# Substitutions at a nanobody interface with FliT

A lone arginine stood out among the glutamates and nonpolar side chains of a largely helical site on FliT, the bacterial flagellar chaperone for FliD. Variants of a nanobody against this site were each compared with the best design so far, called the working design. All structures, and all gains, losses or ties in binding, were computed rather than measured.

Target: MQVTEELNQINELLRRALDCLLTIPAEDEKTDELVSNLQELVSRRQTLLQALIEEVQSPELLEEQLELTATFEQHAKAIRQQRQELLALRSQNKRQVNVYKSIDANR

Starting nanobody: QWQLVESGGGLVQAGGSLRLSCTASGFTVSSASMGWYRQTAGNEREWVAFIFRNGMTIYADSVKGRFTISRDNAKNTVYLQMNSLKPEDTAVYYCAAFRVSGGLYPSSIRYWGQGTPVTVSS

Here is the predicted structure of the unmutated complex.
């Protein structure tokens, strides 16, 4: 699969995962799986971006991806804050949302 | 509304230098990502140098170490300093600006200047 094709697929999966997490009530354990999937998608996305940087043919497309990274970071931060408040009230389970680490490394 | 005007092209001997200028109107050059492209007859435009909104620069391998992109916000102008010119640098050089939208589906709208021809004689 071409780097750009896989990147587009990952971006779409990330958009859907974030939309689900922003619209589903935060009360159930189904969201734990969605958060884990989001972490895997972010990790794969960072690998693809590194490959794109090394093979840059269209710098303007890289600027679009950096803008999208900032947007994903913003949404993930909001989700992590919401989930941290819920976890503090209901359980000792501390979710590790690696999205911030991946987005910060890409900055 | 966004307009770009290139200048500074001309005829130069191999090993010489030229500075191309791209003056923008309708936006500030620091609010857009901008680049220089070049085109030879029968070929597609190829990227040469690019400056991101945050000021980071990247270059095509064929020009690294010889060309420098920069911007002057006071003059609303982006420059391409071309040193150690070679005959294979002969092309029409175009300035481009990219308006990048935010959100979950960012896209860019491309704006081109008219081009400025550069000829490097051997």
């Amino acid at each position: 699969m071409q780097v750009t094709e896989e990147l587009n697929q990952i971006n779409e999966l990330l958009r859907r995962a974030l939309d689900c997490l922003l619209t589903i009530p935060a009360e159930d354990e189904k969201t734990d799986e969605l958060v884990s999937n989001l972490q895997e998608l972010v990790s794969r996305r960072q690998t693809l971006l590194q490959a794109l940087i090394e093979e840059v043919q269209s710098p303007e497309l890289l600027e679009e991806q950096l803008e999208l990274t900032a947007t994903f970071e913003q949404h993930a931060k909001a989700i992590r804050q919401q989930r941290q408040e819920l976890l503090a009230l209901r359980s000792q389970n501390k979710r590790q949302v690696n999205v911030y680490k991946s987005i910060d490394a890409n900055r | 509304q966004w307009q770009l005007v290139e200048s500074g092209g001309g005829l130069v001997q191999a090993g010489g230098s030229l500075r191309l200028s791209c003056t923008a109107s309708g936006f500030t050059v620091s609010s857009a990502s901008m680049g220089w492209y070049r085109q030879t007859a029968g070929n597609e435009r190829e990227w040469v140098a690019f400056i991101f909104r945050n000021g980071m620069t990247i270059y095509a391998d064929s020009v690294k170490g010889r060309f420098t992109i920069s911007r002057d916000n006071a003059k609303n102008t982006v420059y391409l300093q071309m040193n150690s010119l070679k005959p294979e640098d002969t092309a029409v050089y175009y300035c481009a600006a990219f308006r990048v939208s935010g959100g979950l589906y960012p896209s860019s709208i491309r704006y081109w200047g008219q081009g400025t021809p550069v000829t490097v004689s051997s």

Numbering is sequential along each chain, not by an antibody scheme. All substitutions were in the nanobody.

## Trial 1: Phe33, Lys104 and Leu105

Phenylalanine replaced Ser33 in CDR1, while lysine replaced Leu104 and leucine replaced Tyr105 in CDR3. On the target, Ser33 had touched Glu63, Tyr105 had touched Arg15, and Leu104 had lain against Arg15, Thr71, Phe72 and His75. By the model's reckoning, the variant was a far weaker binder and was discarded. It could not be placed reliably, and no single substitution could be blamed.

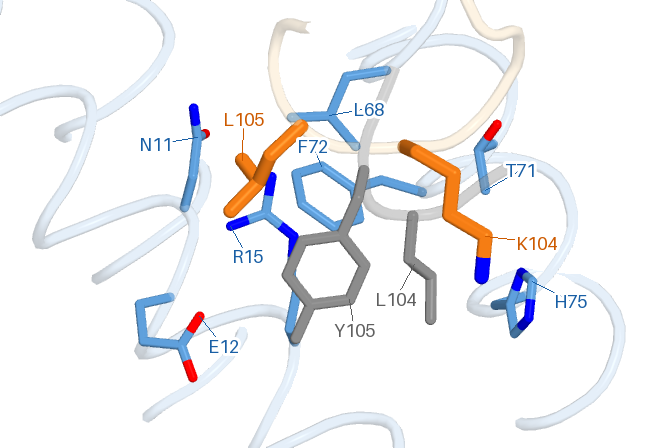
Lys104 and Leu105 overlaid on the earlier pose near target Arg15 and Phe72, with old side chains gray, new ones orange and target residues blue. Dashes in these pictures mark polar contacts in a single prediction; the text counts only contacts that most of the models share.

## Trial 2: proline in place of Gly102

Gly102 in CDR3 had only grazed target Glu67. Predicted binding with proline was about the same, so glycine stayed. Proline also grazed Glu67, while nanobody Phe50 lost contact with target Glu60. The loop apparently tolerated a stiffer residue here.

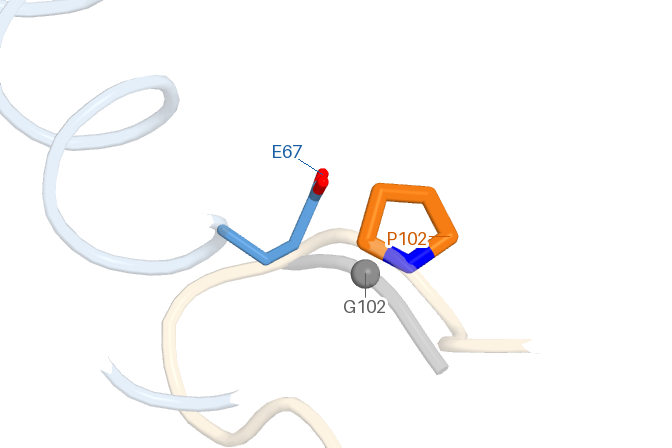
Proline in place of Gly102, beside target Glu67.

## Trial 3: arginine in place of Val100

Val100 in CDR3 had rested against target Glu67. Per the model, binding with arginine fell sharply, and valine was retained. No dependable pose emerged. The long side chain may have fitted poorly despite its complementary charge.

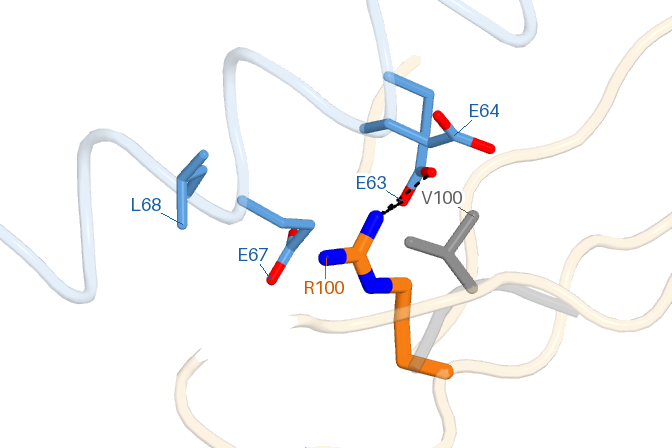
Arginine in place of Val100, with target Glu63, Glu64, Glu67 and Leu68.

## Trial 4: tryptophan in place of Phe98

Phe98 in CDR3 had contacted target Glu60. The predicted interface with tryptophan was worse, and the variant was dropped. Its placement was uncertain, so crowding by the larger ring was only a possible explanation.

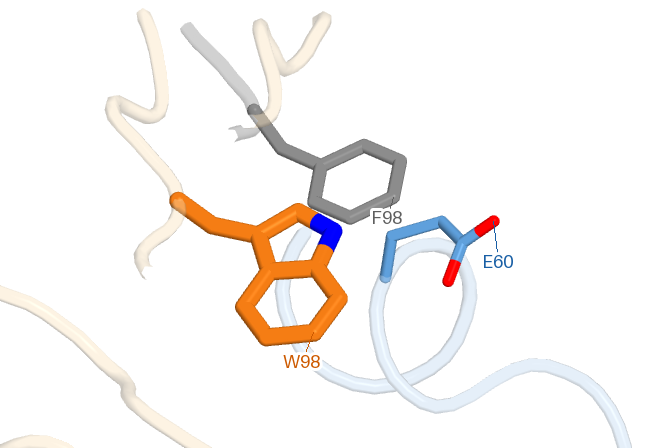
Tryptophan in place of Phe98, beside target Glu60.

## Trial 5: leucine in place of Met56

Met56 in CDR2 had made no consistent target contact. The model judged the leucine variant about as good a binder as the working design, which kept methionine. Leucine likewise found no steady partner, probably explaining the tie, although nanobody Arg53 gained packing against target Glu63.

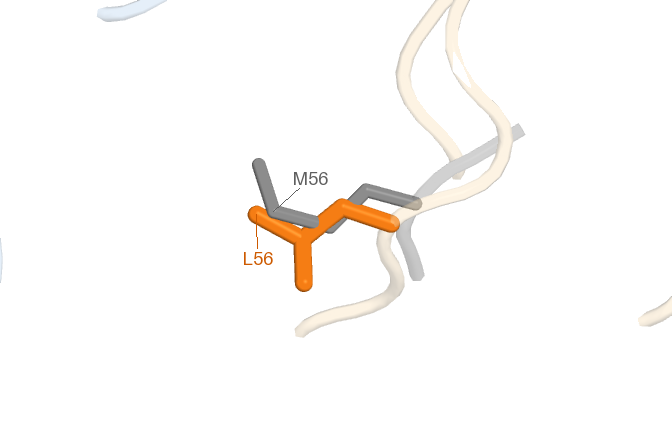
Leucine in place of Met56, with no target residue near enough to draw.

## Trial 6: Arg98, His100 and His106

Arginine replaced Phe98, and histidines replaced Val100 and Pro106. Together, the original CDR3 residues had covered target Glu60, Glu67 and Leu68. Computed binding was far weaker, and none of the substitutions was kept. Without a credible pose, their individual effects remained unclear.

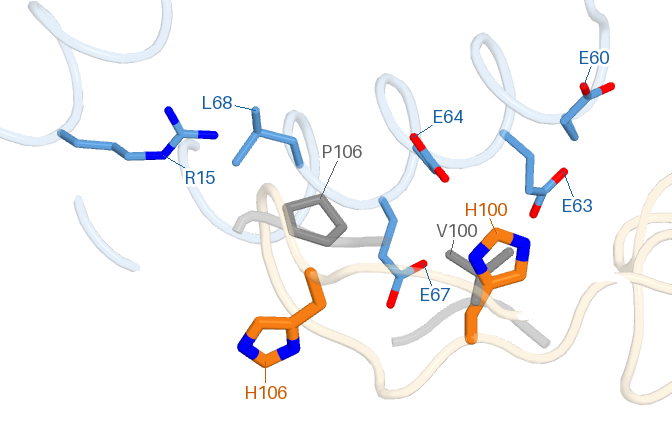
His100 and His106 overlaid on the earlier pose, near target Glu64, Glu67 and Leu68.

## Trial 7: tryptophan in place of Leu104

Leu104 had packed against target Arg15, Thr71, Phe72 and His75, with a backbone hydrogen bond to Arg15. Modelled binding rose with tryptophan, and this variant became the working design. Tryptophan preserved those contacts and also reached target Leu18, suggesting that its broad ring covered this partly nonpolar patch more fully.

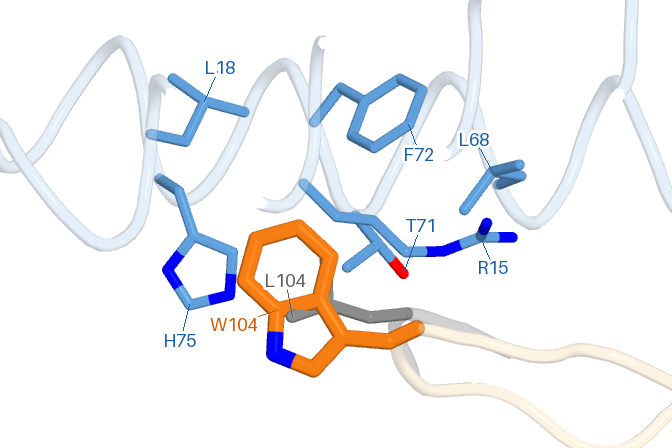
Tryptophan in place of Leu104, with target Arg15, Leu18, Thr71, Phe72 and His75.

## Trial 8: Val58, Leu98 and Thr108

Valine replaced Ile58 in CDR2, while leucine replaced Phe98 and threonine replaced Ser108 in CDR3. Ile58 had touched target Val56 and Pro59, Phe98 had touched target Glu60, and Ser108 had hydrogen-bonded to target Glu64. The predicted interface was better, and all three substitutions were carried forward.

Leu98 and Thr108 each added contact with target Glu63, and threonine retained serine's hydrogen bonds. Val58 touched only target Val56. Nanobody Phe52, Met56 and Arg110 gained packing against target Pro59, Ile53 and Glu60, respectively, while Ser33 lost its packing against target Glu63. The interface may have settled more closely, but no substitution could be credited alone.

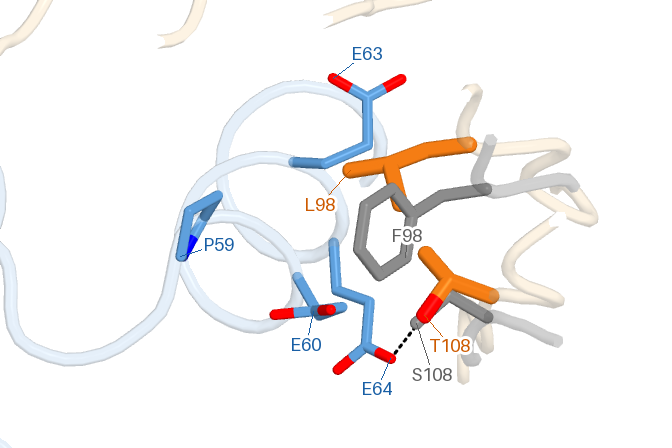
Threonine in place of Ser108 and leucine in place of Phe98, with target Pro59, Glu60, Glu63 and Glu64.

## Trial 9: lysine in place of Val100

Val100 now touched target Glu63 and Glu67. By the model's estimate, the lysine variant bound far more weakly, so valine stayed. Lysine touched only Glu67, forming no salt bridge, and nanobody Thr108 also lost contact with Glu63. As with arginine, compact fit seemed to matter more than charge.

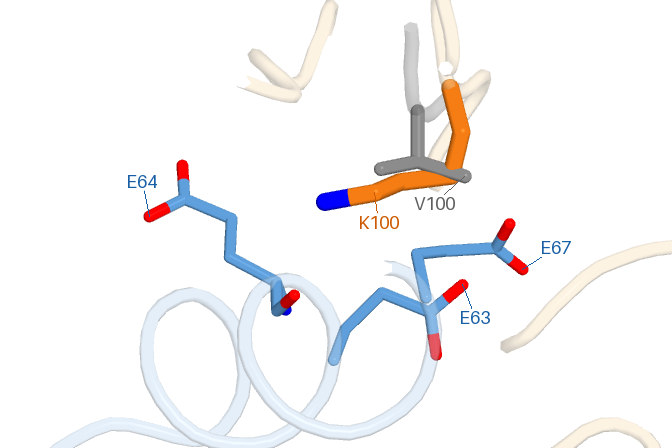
Lysine in place of Val100, with target Glu63, Glu64 and Glu67.

## Trial 10: Leu50, Tyr98 and Ile105

Leucine replaced Phe50 in CDR2, tyrosine replaced Leu98, and isoleucine replaced Tyr105. On the target, Phe50 had touched Pro59, Leu98 had touched Glu60 and Glu63, and Tyr105 had lain against Arg15 while hydrogen-bonding to Glu12. Predicted binding was far weaker, and the variant was set aside. No reliable pose was available to explain the loss.

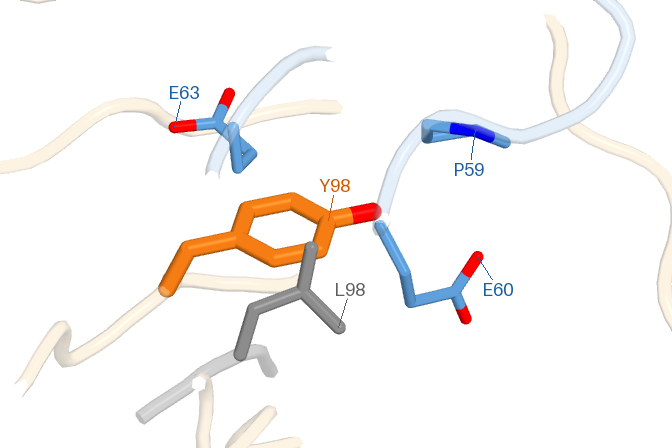
Tyrosine in place of Leu98, with target Pro59, Glu60 and Glu63.

## Trial 11: histidine in place of Ser33

In the working design, Ser33 hydrogen-bonded to target Glu63. Per the model, binding with histidine dropped steeply, and serine was kept. The variant had no well-defined placement. A ring may have been too bulky where a small hydroxyl fitted, consistent with the earlier variant containing Phe33.

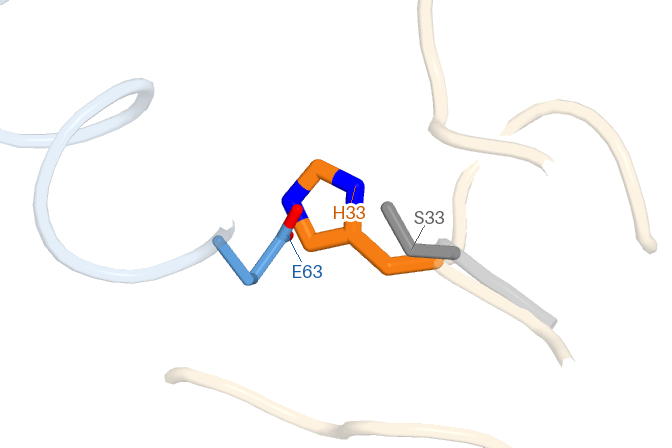
Histidine in place of Ser33, overlaid on the earlier pose beside target Glu63.

## Trial 12: methionine in place of Trp104

Trp104 had contacted target Arg15, Leu18, Thr71, Phe72 and His75. The computed interface with methionine was about equally good, and tryptophan remained. Methionine kept all those contacts, although nanobody Tyr105 lost its hydrogen bond to target Glu12. Reaching Leu18 therefore seemed more important than having an aromatic ring.

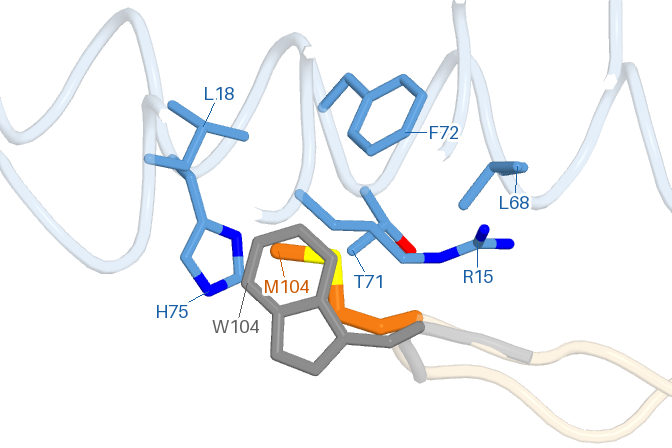
Methionine in place of Trp104, with target Arg15, Leu18, Thr71, Phe72 and His75.

## Trial 13: Met52, Phe56 and Ile100

Methionine replaced Phe52, phenylalanine replaced Met56, and isoleucine replaced Val100. On the target, Phe52 had covered Pro59, Leu62, Glu63 and Leu66, Met56 had touched Ile53 and Leu62, and Val100 had touched Glu63 and Glu67. The model rated the variant a weaker binder, and it was not adopted.

Met52 lost target Pro59 and Phe56 lost target Leu62, whereas Ile100 gained target Glu64 and Thr108 gained target Glu60. The lost nonpolar packing in CDR2 may have outweighed these gains.

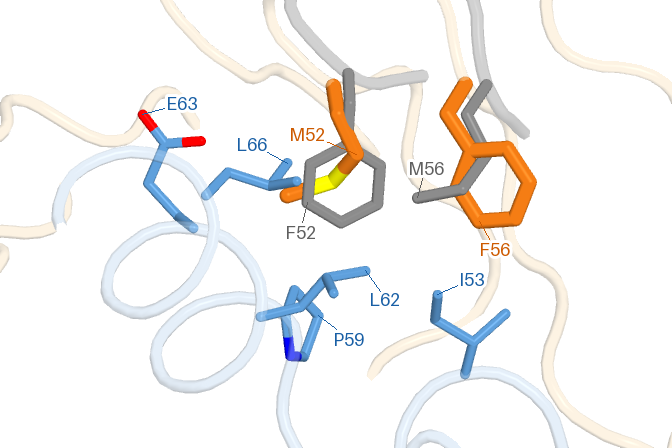
Methionine in place of Phe52 and phenylalanine in place of Met56, with target Ile53, Pro59, Leu62 and Leu66.

## Trial 14: glutamate in place of Gly103

Gly103 in CDR3 had lightly brushed target Leu68 and Thr71. Expected binding with glutamate was essentially unchanged, so glycine stayed. Glutamate packed against target Thr71, made a backbone hydrogen bond to it, and hydrogen-bonded to target His75. The cost of stripping water from its charge may have offset these contacts.

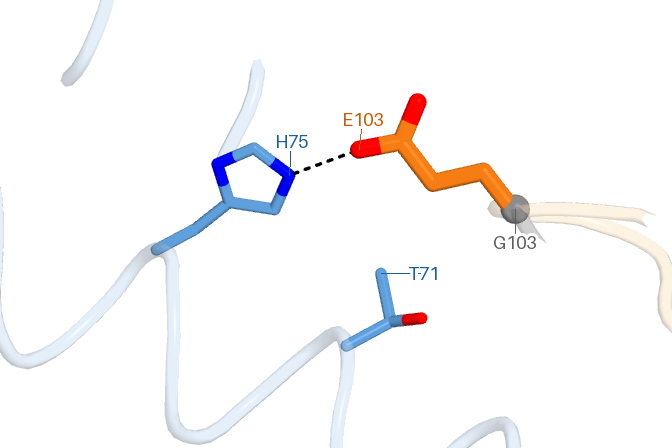
Glutamate in place of Gly103, with target Thr71 and His75.

## Trial 15: histidine in place of Pro106

Pro106 had sat against target Glu64, Glu67 and Leu68. Modelled binding with histidine fell sharply, and proline was retained. Histidine lost the Glu64 contact. Nearby, Trp104 lost target Leu18 and its backbone hydrogen bond to target Arg15, and Tyr105 lost its bond to target Glu12. Proline probably held the loop in a shape that positioned both neighbors.

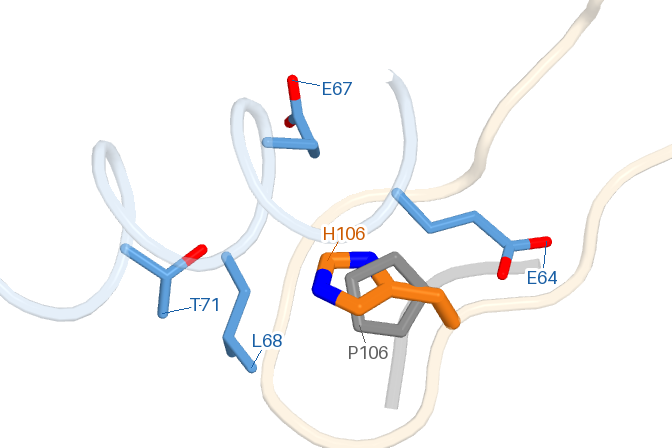
Histidine in place of Pro106, with target Glu64, Glu67, Leu68 and Thr71.

## Trial 16: Glu98, Pro100 and Ser104

Glutamate replaced Leu98, proline replaced Val100, and serine replaced Trp104. The old residues had covered target Glu60, Glu63, Glu67 and the patch around Arg15. The predicted interface was far worse, and the variant was discarded. No trustworthy pose emerged. Charge repulsion, loop distortion and lost packing were all plausible causes.

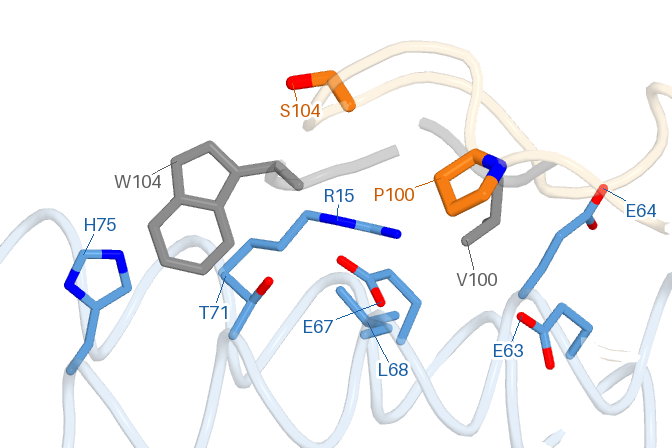
Ser104 and Pro100 overlaid on the earlier pose, near target Arg15, Glu63, Glu67 and His75.

## Trial 17: alanine in place of Leu98

Leu98 had lain against target Glu60 and Glu63. By the model's reckoning, the alanine variant was a far weaker binder, and leucine stayed. The variant could not be positioned with confidence, but a methyl group was probably too short to preserve the packing.

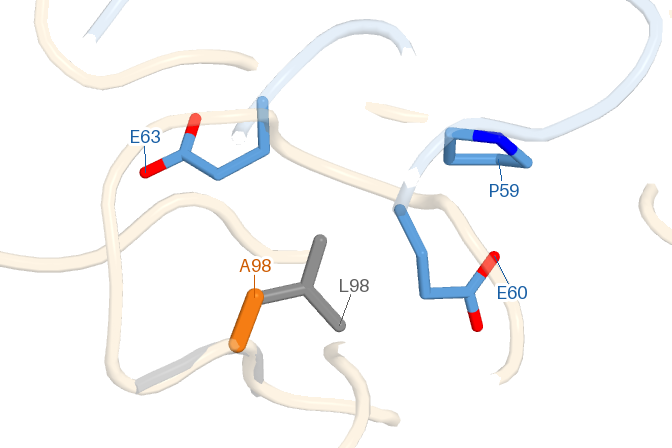
Alanine in place of Leu98, overlaid on the earlier pose near target Pro59, Glu60 and Glu63.

## The final design

The best design came from trial 8 and carried Val58, Leu98, Trp104 and Thr108. It was predicted to bind far better than the starting nanobody, with a confidently modelled interface.

Final nanobody: QWQLVESGGGLVQAGGSLRLSCTASGFTVSSASMGWYRQTAGNEREWVAFIFRNGMTVYADSVKGRFTISRDNAKNTVYLQMNSLKPEDTAVYYCAALRVSGGWYPSTIRYWGQGTPVTVSS

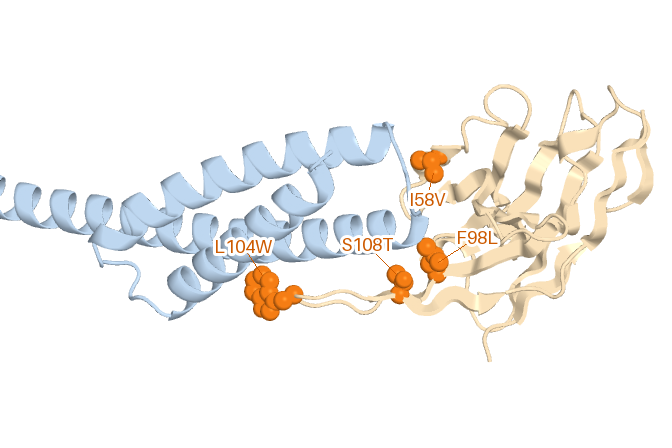
The final complex, with the target pale blue, the nanobody pale orange and the substituted side chains as orange spheres.

## What the predictions favored

The predictions favored a large nonpolar residue at nanobody position 104, either tryptophan or methionine, reaching target Leu18 beside Arg15. Along the target's acidic helix, they favored medium-sized Leu98, compact Val100 and rigid Pro106. Nanobody Trp47, Phe50, Phe52, Met56 and Val58 covered the nonpolar surface around target Val56, Pro59 and Leu62.

Polar contacts completed the preferred interface. Nanobody Ser33, Tyr37, Tyr105 and Thr108 hydrogen-bonded to target Glu63, Glu60, Glu12 and Glu64, respectively. Arg53 formed salt bridges with target Glu63 and Glu67, as did Arg110 with target Glu60.

The predictions disfavored a bulky ring at nanobody position 33, alanine or tryptophan at 98, and histidine at 106. Despite the site's many glutamates, they also strongly disfavored a long, positively charged side chain at position 100.